# Antibody Fv variants against a sulfur carrier protein

A lone arginine stands out in this site on the sulfur carrier protein, a surface made largely of alanine, valine, isoleucine and glycine. All structures and outcomes described here were computed, and would need confirming by experiment.

Target sequence: MTQHVVYVNGEARPLREETVAELLQSIGLPPEKPGIAVAVNAEIVPREAWRTHRLNPNDRVEIVQAVAGG

Starting Fv, numbered sequentially along each chain: VH: QVQLVQSGAEVKKPGASVKVSCKASGYTSTIYIMNWMRQAPGQGLEWMGWIINAADETTYADKFQGRVTFTLDTSISTAYMELSRLRSDDTAVYYCARIDNVGGHNVIDKWGQGTLVTVSS VL: DVVMTQSPLSLPVTLGQPASISCRSSQSLLYSNGKNYLHWYLQKPGQSPQLLIYLASNRFWGVPDRFSGSGSGTDFTLKISRVEAEDVGVYYCMQQLQEPLTFGQGTKLEIK

Structure prediction before any mutation:
Amino acid sequence: MTQHVVYVNGEARPLREETVAELLQSIGLPPEKPGIAVAVNAEIVPREAWRTHRLNPNDRVEIVQAVAGG
Amino acid sequence: QVQLVQSGAEVKKPGASVKVSCKASGYTSTIYIMNWMRQAPGQGLEWMGWIINAADETTYADKFQGRVTFTLDTSISTAYMELSRLRSDDTAVYYCARIDNVGGHNVIDKWGQGTLVTVSS
Amino acid sequence: DVVMTQSPLSLPVTLGQPASISCRSSQSLLYSNGKNYLHWYLQKPGQSPQLLIYLASNRFWGVPDRFSGSGSGTDFTLKISRVEAEDVGVYYCMQQLQEPLTFGQGTKLEIK
């Protein structure tokens, strides 16, 4: 296990070699689901950039959802 | 401390449009989702849709699709709801309400004070 | 759409007595994370709604402990152990499981 992490809504998680879209998928949020917003290091990442925005060590990711289910 | 302050009451004629503003202050989070609700006199609450401050994401309830537009001006932390082709049954108090983190969950907890829109001849 | 049905719609209560409000949803509000996406709001006369209970049973900050929420799936209850004059208003349940967000019809609590 690497020592690199990202912080998702303040909680440390192991960093994989992943994009924002891949992070969302790994936590059960399909990237195509409406009503999800993401910021990395206090900067909004627009949905069209999720598939190309790669996460770096110690990134602070904020994820907000309008509803629980889909 | 967090506040949502809405624009003042409006009187409109049928066929006109109305634009209600909702200014947010005291927030520290980067992302928010602003919901719009309305309440006809003496009646219950009705959800109209939401807008996210992350670029161009909106959802409108089917009933309002084609007549309502949500916009944001992030430079002044203000959301707008515009309803066109007004009818007398659009008379209601319109509320903005923001989703916030409450106990680690995304919940609607803050509501604006409401804006009465009256549509009459 | 998820239909939210409240009962009773009118609730006259003697000061100091308990009150109970039922909310039933047309489908389960229990999500795969074990949480019920059902919230309770109070709209006092002339005011906007305020959050009382979130996720079926959690009291929001500053809400007195005489308010409690319970239930799971499709059946939910809000209880007030001892009604005070400041509790007058219309109570709404609301589901946040899926769009469109939907509210119950409201329960008007009055002191008799």

At the start, heavy-chain Glu57 formed a salt bridge with that arginine, target Arg47. Heavy-chain Ile31 and Ile33 lay on the target's strands around Ala37 and Val64, while the light chain held the target's tail from Ala66 to Gly69. Each trial was compared with the working design, the best variant up to that point.

## 1. Heavy-chain 57 and light-chain 96

Aspartate in place of heavy-chain Glu57, with tryptophan in place of light-chain Gln96, weakened the modelled interaction. The shorter acid still reached target Arg47. Tryptophan kept the hydrogen bond to target Ala66 and leaned on Val67, but the backbone pairing with Ala68 disappeared. That loss may have mattered, though the mutations were not tested separately. Neither was kept.

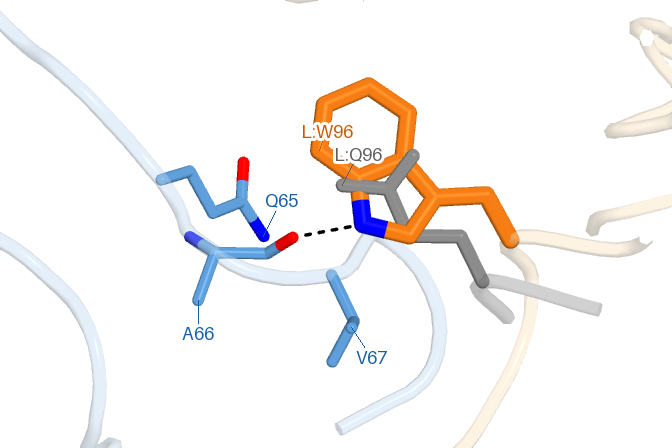
Tryptophan (orange) in place of light-chain Gln96 (gray), with target Gln65, Ala66 and Val67 in blue. Only one of the repeated predictions is pictured each time, with dashes for its possible hydrogen bonds; the text counts only contacts that most of the models share.

## 2. Light-chain 99

With aspartate in place of light-chain Glu99, predicted binding was about the same. Both acids only grazed target Val67, which may explain why length mattered little. A backbone hydrogen bond appeared between light-chain Leu97 and target Ala68 without evident benefit, and Glu99 stayed.

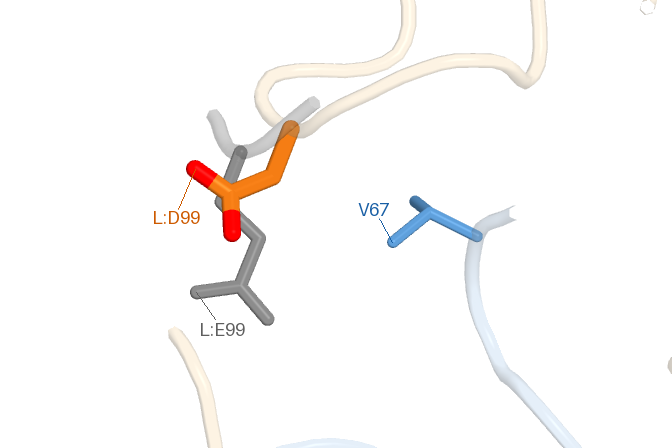
Aspartate in place of light-chain Glu99, beside target Val67.

## 3. Heavy-chain 99

Tyrosine in place of heavy-chain Ile99 left the modelled interaction essentially unchanged. Like isoleucine, it rested against target Ala66, and it added a hydrogen bond to that residue's backbone. Such a bond may only repay the cost of taking polar groups out of water. Isoleucine was retained.

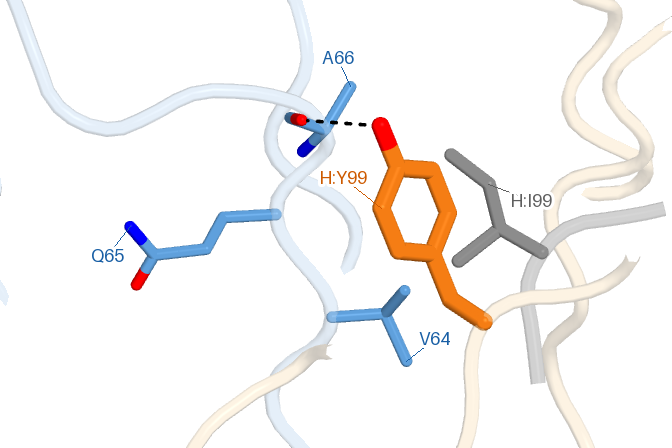
Tyrosine in place of heavy-chain Ile99, with target Val64, Gln65 and Ala66.

## 4. Heavy-chain 53 and 57

Aspartate in place of heavy-chain Asn53 and methionine in place of heavy-chain Glu57 made the Fv far less likely to bind, by the model. Asn53 had skimmed target Ile44, and Glu57 had paired with target Arg47. The variant could not be placed reliably, so its contacts were unknown. Methionine cannot form a salt bridge, which suggests a cause, but the new charge at 53 could also have contributed. Both were dropped.

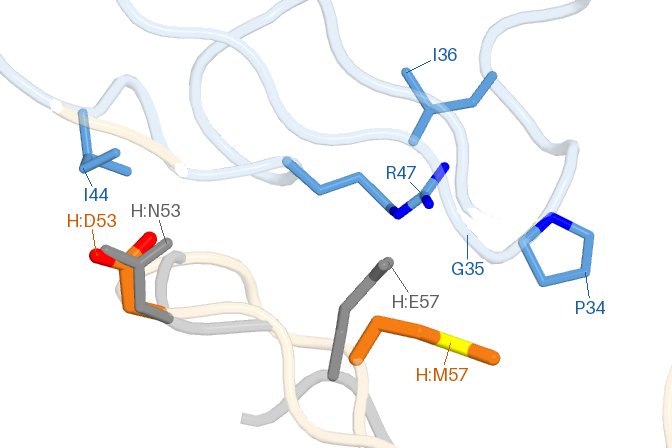
Aspartate and methionine in place of heavy-chain Asn53 and Glu57, with target Pro34, Ile44 and Arg47.

## 5. Heavy-chain 30

Proline in place of heavy-chain Thr30 strengthened the modelled interaction and entered the working design. Threonine had touched target Ala39 and Ala42, whereas proline kept only Ala42, so these contacts did not explain the gain. Proline restricts the backbone and may have steadied the loop in a suitable shape.

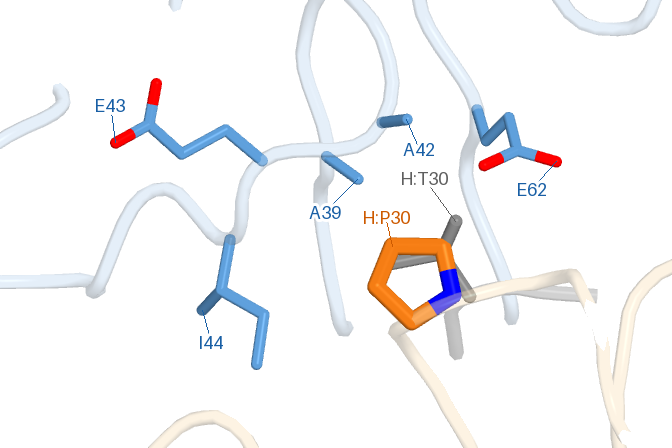
Proline in place of heavy-chain Thr30, near target Ala39, Ala42 and Ile44.

## 6. Heavy-chain 33 and 99

With valine in place of heavy-chain Ile33 and leucine in place of heavy-chain Ile99, the predicted interaction got weaker. Ile33 had covered target Gly35 and Val64 through Ala66, but valine hardly reached Val64 and Ala66. Leucine kept target Ala66 and gave up Val64. Looser packing was the likely cost, although either mutation could have contributed. Both isoleucines stayed.

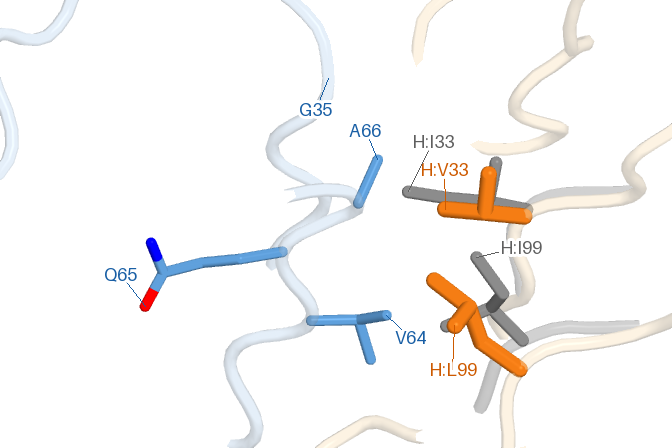
Valine and leucine in place of heavy-chain Ile33 and Ile99, with target Gly35, Val64 and Ala66.

## 7. Heavy-chain 100

Tryptophan in place of heavy-chain Asp100 lowered the computed likelihood of binding and was discarded. Aspartate had only brushed target Val64, and tryptophan found no lasting contact. So small a difference explained little; the bulky ring may instead have disturbed its own loop.

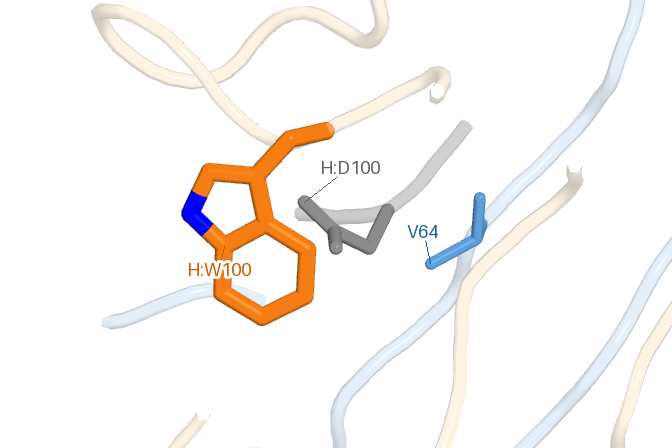
Tryptophan in place of heavy-chain Asp100, with target Val64.

## 8. Heavy-chain 53 and 100

Arginine in place of heavy-chain Asn53, plus glutamate in place of heavy-chain Asp100, made little difference to predicted binding. Arginine lightly touched target Ile44, as asparagine had, and also Ala37. Glutamate lost the faint contact with target Val64. Both positions appeared peripheral in this design, and neither mutation was carried forward.

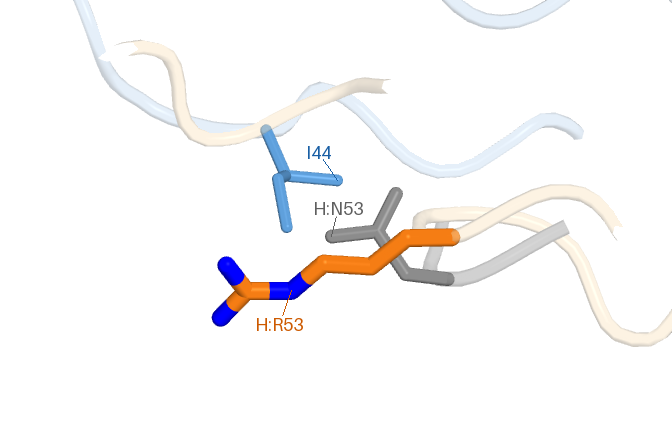
Arginine in place of heavy-chain Asn53, near target Ile44.

## 9. Heavy-chain 101 and light-chain 97

Aspartates in place of heavy-chain Asn101 and light-chain Leu97 gave a weaker modelled interaction. Asn101 had hydrogen-bonded to target Asn9, while its replacement made no stable contact. Light-chain 97 kept its backbone bond to target Gly69. Losing the amide, which can donate hydrogen bonds as a carboxylate cannot, was one plausible cause, and the added negative charge was another. The pair was set aside.

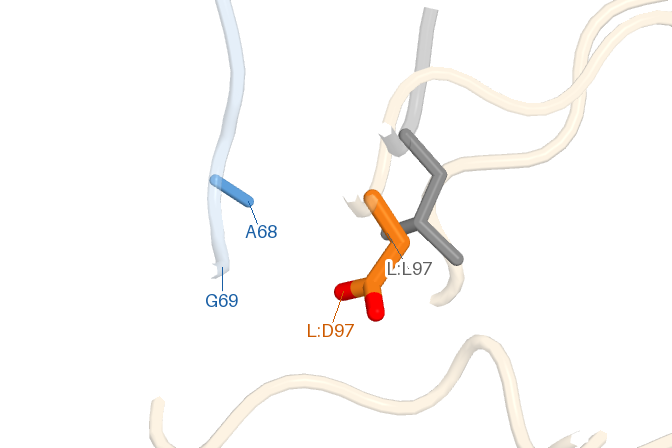
Aspartate in place of light-chain Leu97, with target Ala68 and Gly69.

## 10. Heavy-chain 52 and light-chain 97

Leucine in place of heavy-chain Ile52 and tyrosine in place of light-chain Leu97 made binding more likely, by the model. Both joined the working design. Leucine extended isoleucine's contact with target Gly35 and Ile36 to Ala37, and the backbone bond from light-chain 97 moved from target Gly69 to Ala68.

Elsewhere, heavy-chain Asn106 and light-chain Tyr37 gained hydrogen bonds to the target backbone at Ile63 and Gly69 respectively, while light-chain Tyr31 lost its bond to Ala68. The fit seemed to shift across both chains, and neither mutation could be credited alone.

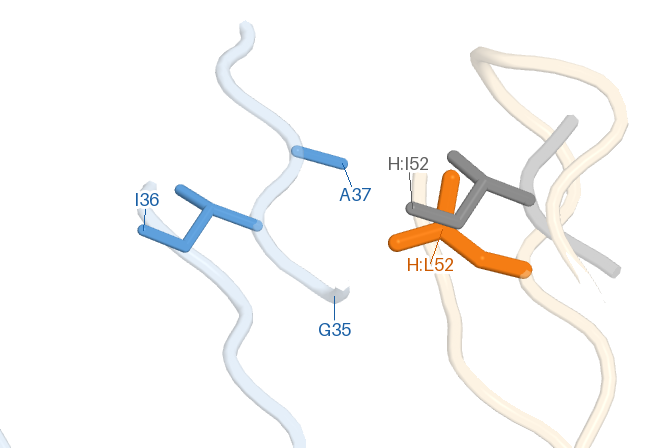
Leucine in place of heavy-chain Ile52, with target Gly35, Ile36 and Ala37.

## 11. Light-chain 31 and 37

With isoleucine in place of light-chain Tyr31 and phenylalanine in place of light-chain Tyr37, the modelled interaction held level. Both replacements stayed against target Ala68 but let go of Gly69, which Tyr31 had touched and Tyr37 had hydrogen-bonded. Light-chain Tyr97 took up packing and a backbone bond there, perhaps compensating. The working design kept its tyrosines.

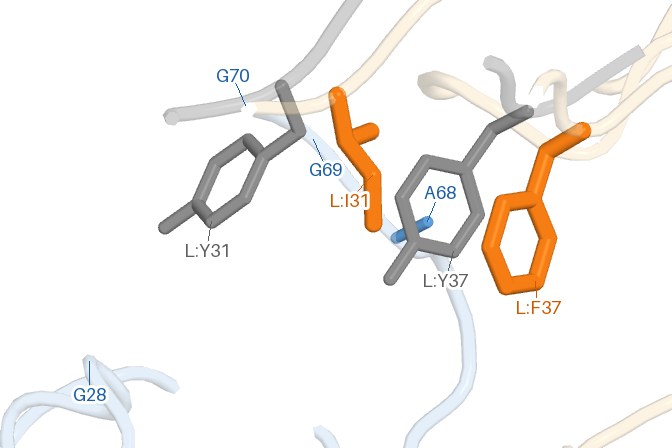
Isoleucine and phenylalanine in place of light-chain Tyr31 and Tyr37, with target Ala68, Gly69 and Gly70.

## 12. Heavy-chain 31 and light-chain 37

Asparagine in place of heavy-chain Ile31, with glutamate in place of light-chain Tyr37, weakened the predicted interaction sharply. Ile31 had spanned target Ala37 through Ala39, Ile44, and Glu62 through Val64. Asparagine retained packing only on the first stretch, adding a hydrogen bond to the Glu62 backbone. Glutamate still met target Ala68 but lost the bond to Gly69.

New hydrogen bonds from light-chain Tyr31 and Tyr97 to the tail did not make up the difference. Polar groups probably suited these nonpolar surfaces poorly, though each mutation's share was unknown. Neither was adopted.

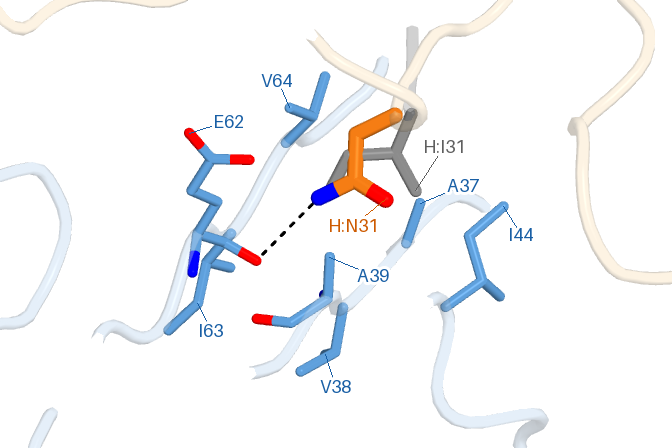
Asparagine in place of heavy-chain Ile31, with target Ala37, Ala39, Ile44, Glu62 and Val64.

## 13. Light-chain 33

Glutamine in place of light-chain Asn33 left the Fv about as likely to bind, by the model. Asparagine had scarcely reached target Gly69 and Gly70, and glutamine made no consistent contact, so there was apparently little to lose. Asparagine remained.

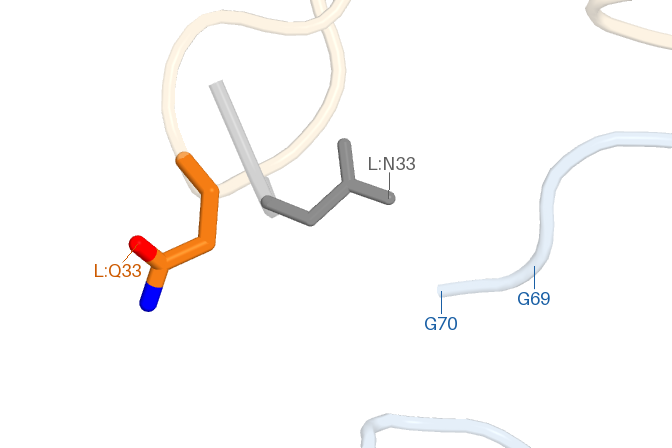
Glutamine in place of light-chain Asn33, near target Gly69 and Gly70.

## 14. Light-chain 99

Aspartate in place of light-chain Glu99, now tried on the updated working design, again had no clear effect on predicted binding. Glancing contact with target Ala66 and Val67 narrowed to Val67 alone. As in trial 2, the acid's length seemed unimportant, and glutamate was kept.

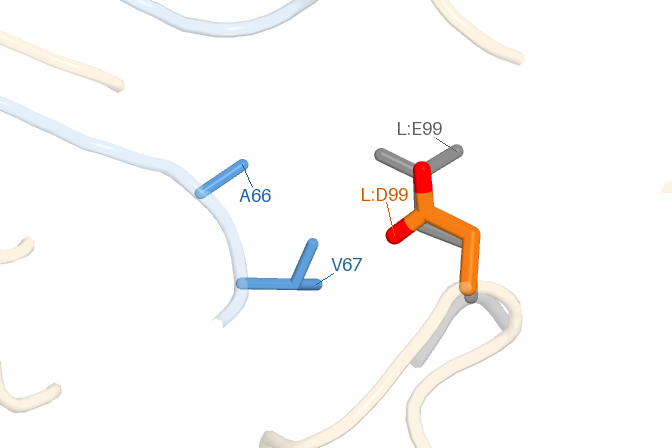
Aspartate in place of light-chain Glu99, with target Ala66 and Val67.

## 15. Heavy-chain 52

With asparagine in place of heavy-chain Leu52, the modelled interaction got stronger, and the mutation was carried forward. Leucine's packing along target Gly35 through Ala37 gave way to a hydrogen bond with the Ile36 backbone. A small amide may suit this accessible stretch of main chain better than a hydrocarbon does.

The neighbouring loop's contacts also changed, which may have contributed. Heavy-chain Tyr32 settled on target Ala37, Glu62 and Val64. Heavy-chain Ile31 left target Ala37 and Val38, and heavy-chain Ser29 lost its hydrogen bond to target Glu62.

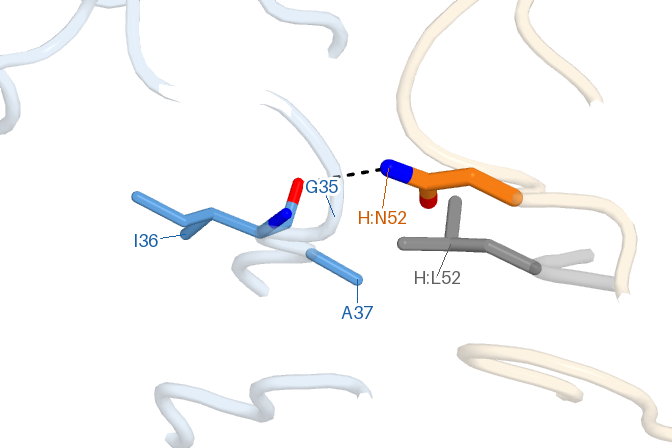
Asparagine in place of heavy-chain Leu52, with target Gly35, Ile36 and Ala37.

## 16. Light-chain 101

Valine in place of light-chain Leu101 produced no appreciable change in the computed interaction. Either side chain only skirted target Val67. Light-chain Tyr31 and Tyr97 gained hydrogen bonds to target Ala68, and light-chain Gln96 closed on Val67, but these extra contacts brought no evident advantage. Leucine stayed.

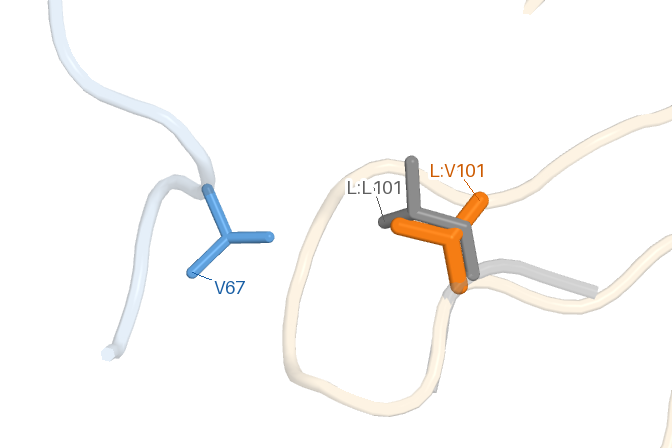
Valine in place of light-chain Leu101, beside target Val67.

## 17. Heavy-chain 33

Valine in place of heavy-chain Ile33, this time alone, made the modelled interaction much weaker and was rejected. Close packing on target Gly35, Val64, Gln65 and Ala66 dwindled to faint touches on Gly35, Ala37, Val64 and Ala66. Light-chain Glu99 also came away from target Val67.

Isoleucine's extra carbon was probably needed to reach this shallow surface. The result suggested that valine had also hurt in trial 6, although the surrounding sequence differed and the loss there was smaller.

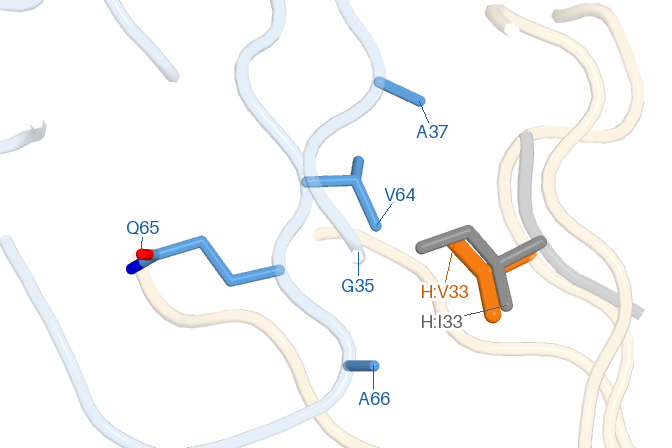
Valine in place of heavy-chain Ile33, with target Gly35, Val64, Gln65 and Ala66.

## The best design and what the target favors

The variant from trial 15 ranked highest and was far more likely to bind than the start, by the model, with a confidently predicted interface. It carried proline in place of heavy-chain Thr30, asparagine in place of heavy-chain Ile52, and tyrosine in place of light-chain Leu97.

Final sequence: VH: QVQLVQSGAEVKKPGASVKVSCKASGYTSPIYIMNWMRQAPGQGLEWMGWINNAADETTYADKFQGRVTFTLDTSISTAYMELSRLRSDDTAVYYCARIDNVGGHNVIDKWGQGTLVTVSS VL: DVVMTQSPLSLPVTLGQPASISCRSSQSLLYSNGKNYLHWYLQKPGQSPQLLIYLASNRFWGVPDRFSGSGSGTDFTLKISRVEAEDVGVYYCMQQYQEPLTFGQGTKLEIK

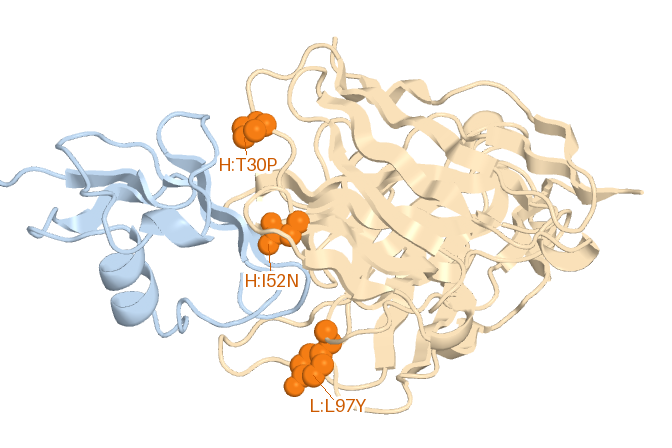
The whole final complex, with the target pale blue, the binder pale orange and the side chains that differ from the start as orange spheres.

The predictions favored close nonpolar packing over target Gly35, Ala37, Val64 and Ala66. Heavy-chain Ile33 had the clearest support, with heavy-chain Tyr32, Trp50 and Ile99 completing the cover; tyrosine was also tolerated at 99. Single mutations supported proline at heavy-chain 30, beside target Ala42, and a small amide at heavy-chain 52, facing the target's Ile36 backbone.

Around that core, the modelled interface used an acid at heavy-chain 57 for target Arg47, and amides at heavy-chain 101 and 106 for target Asn9 and the strand from Glu62 to Gln65. Light-chain Gln96 held the tail's backbone, while aromatic or nonpolar side chains at light-chain 31 and 37 covered target Ala68. These preferences were less certain, resting on paired mutations or on contacts alone.

The predictions argued against shortening heavy-chain Ile33 or placing tryptophan at heavy-chain 100. They also disfavored the combinations that removed the acid at heavy-chain 57, put asparagine at heavy-chain 31 with glutamate at light-chain 37, or replaced the amide at heavy-chain 101 or light-chain 96. Extra hydrogen bonds to the target's tail did not by themselves signal stronger predicted binding.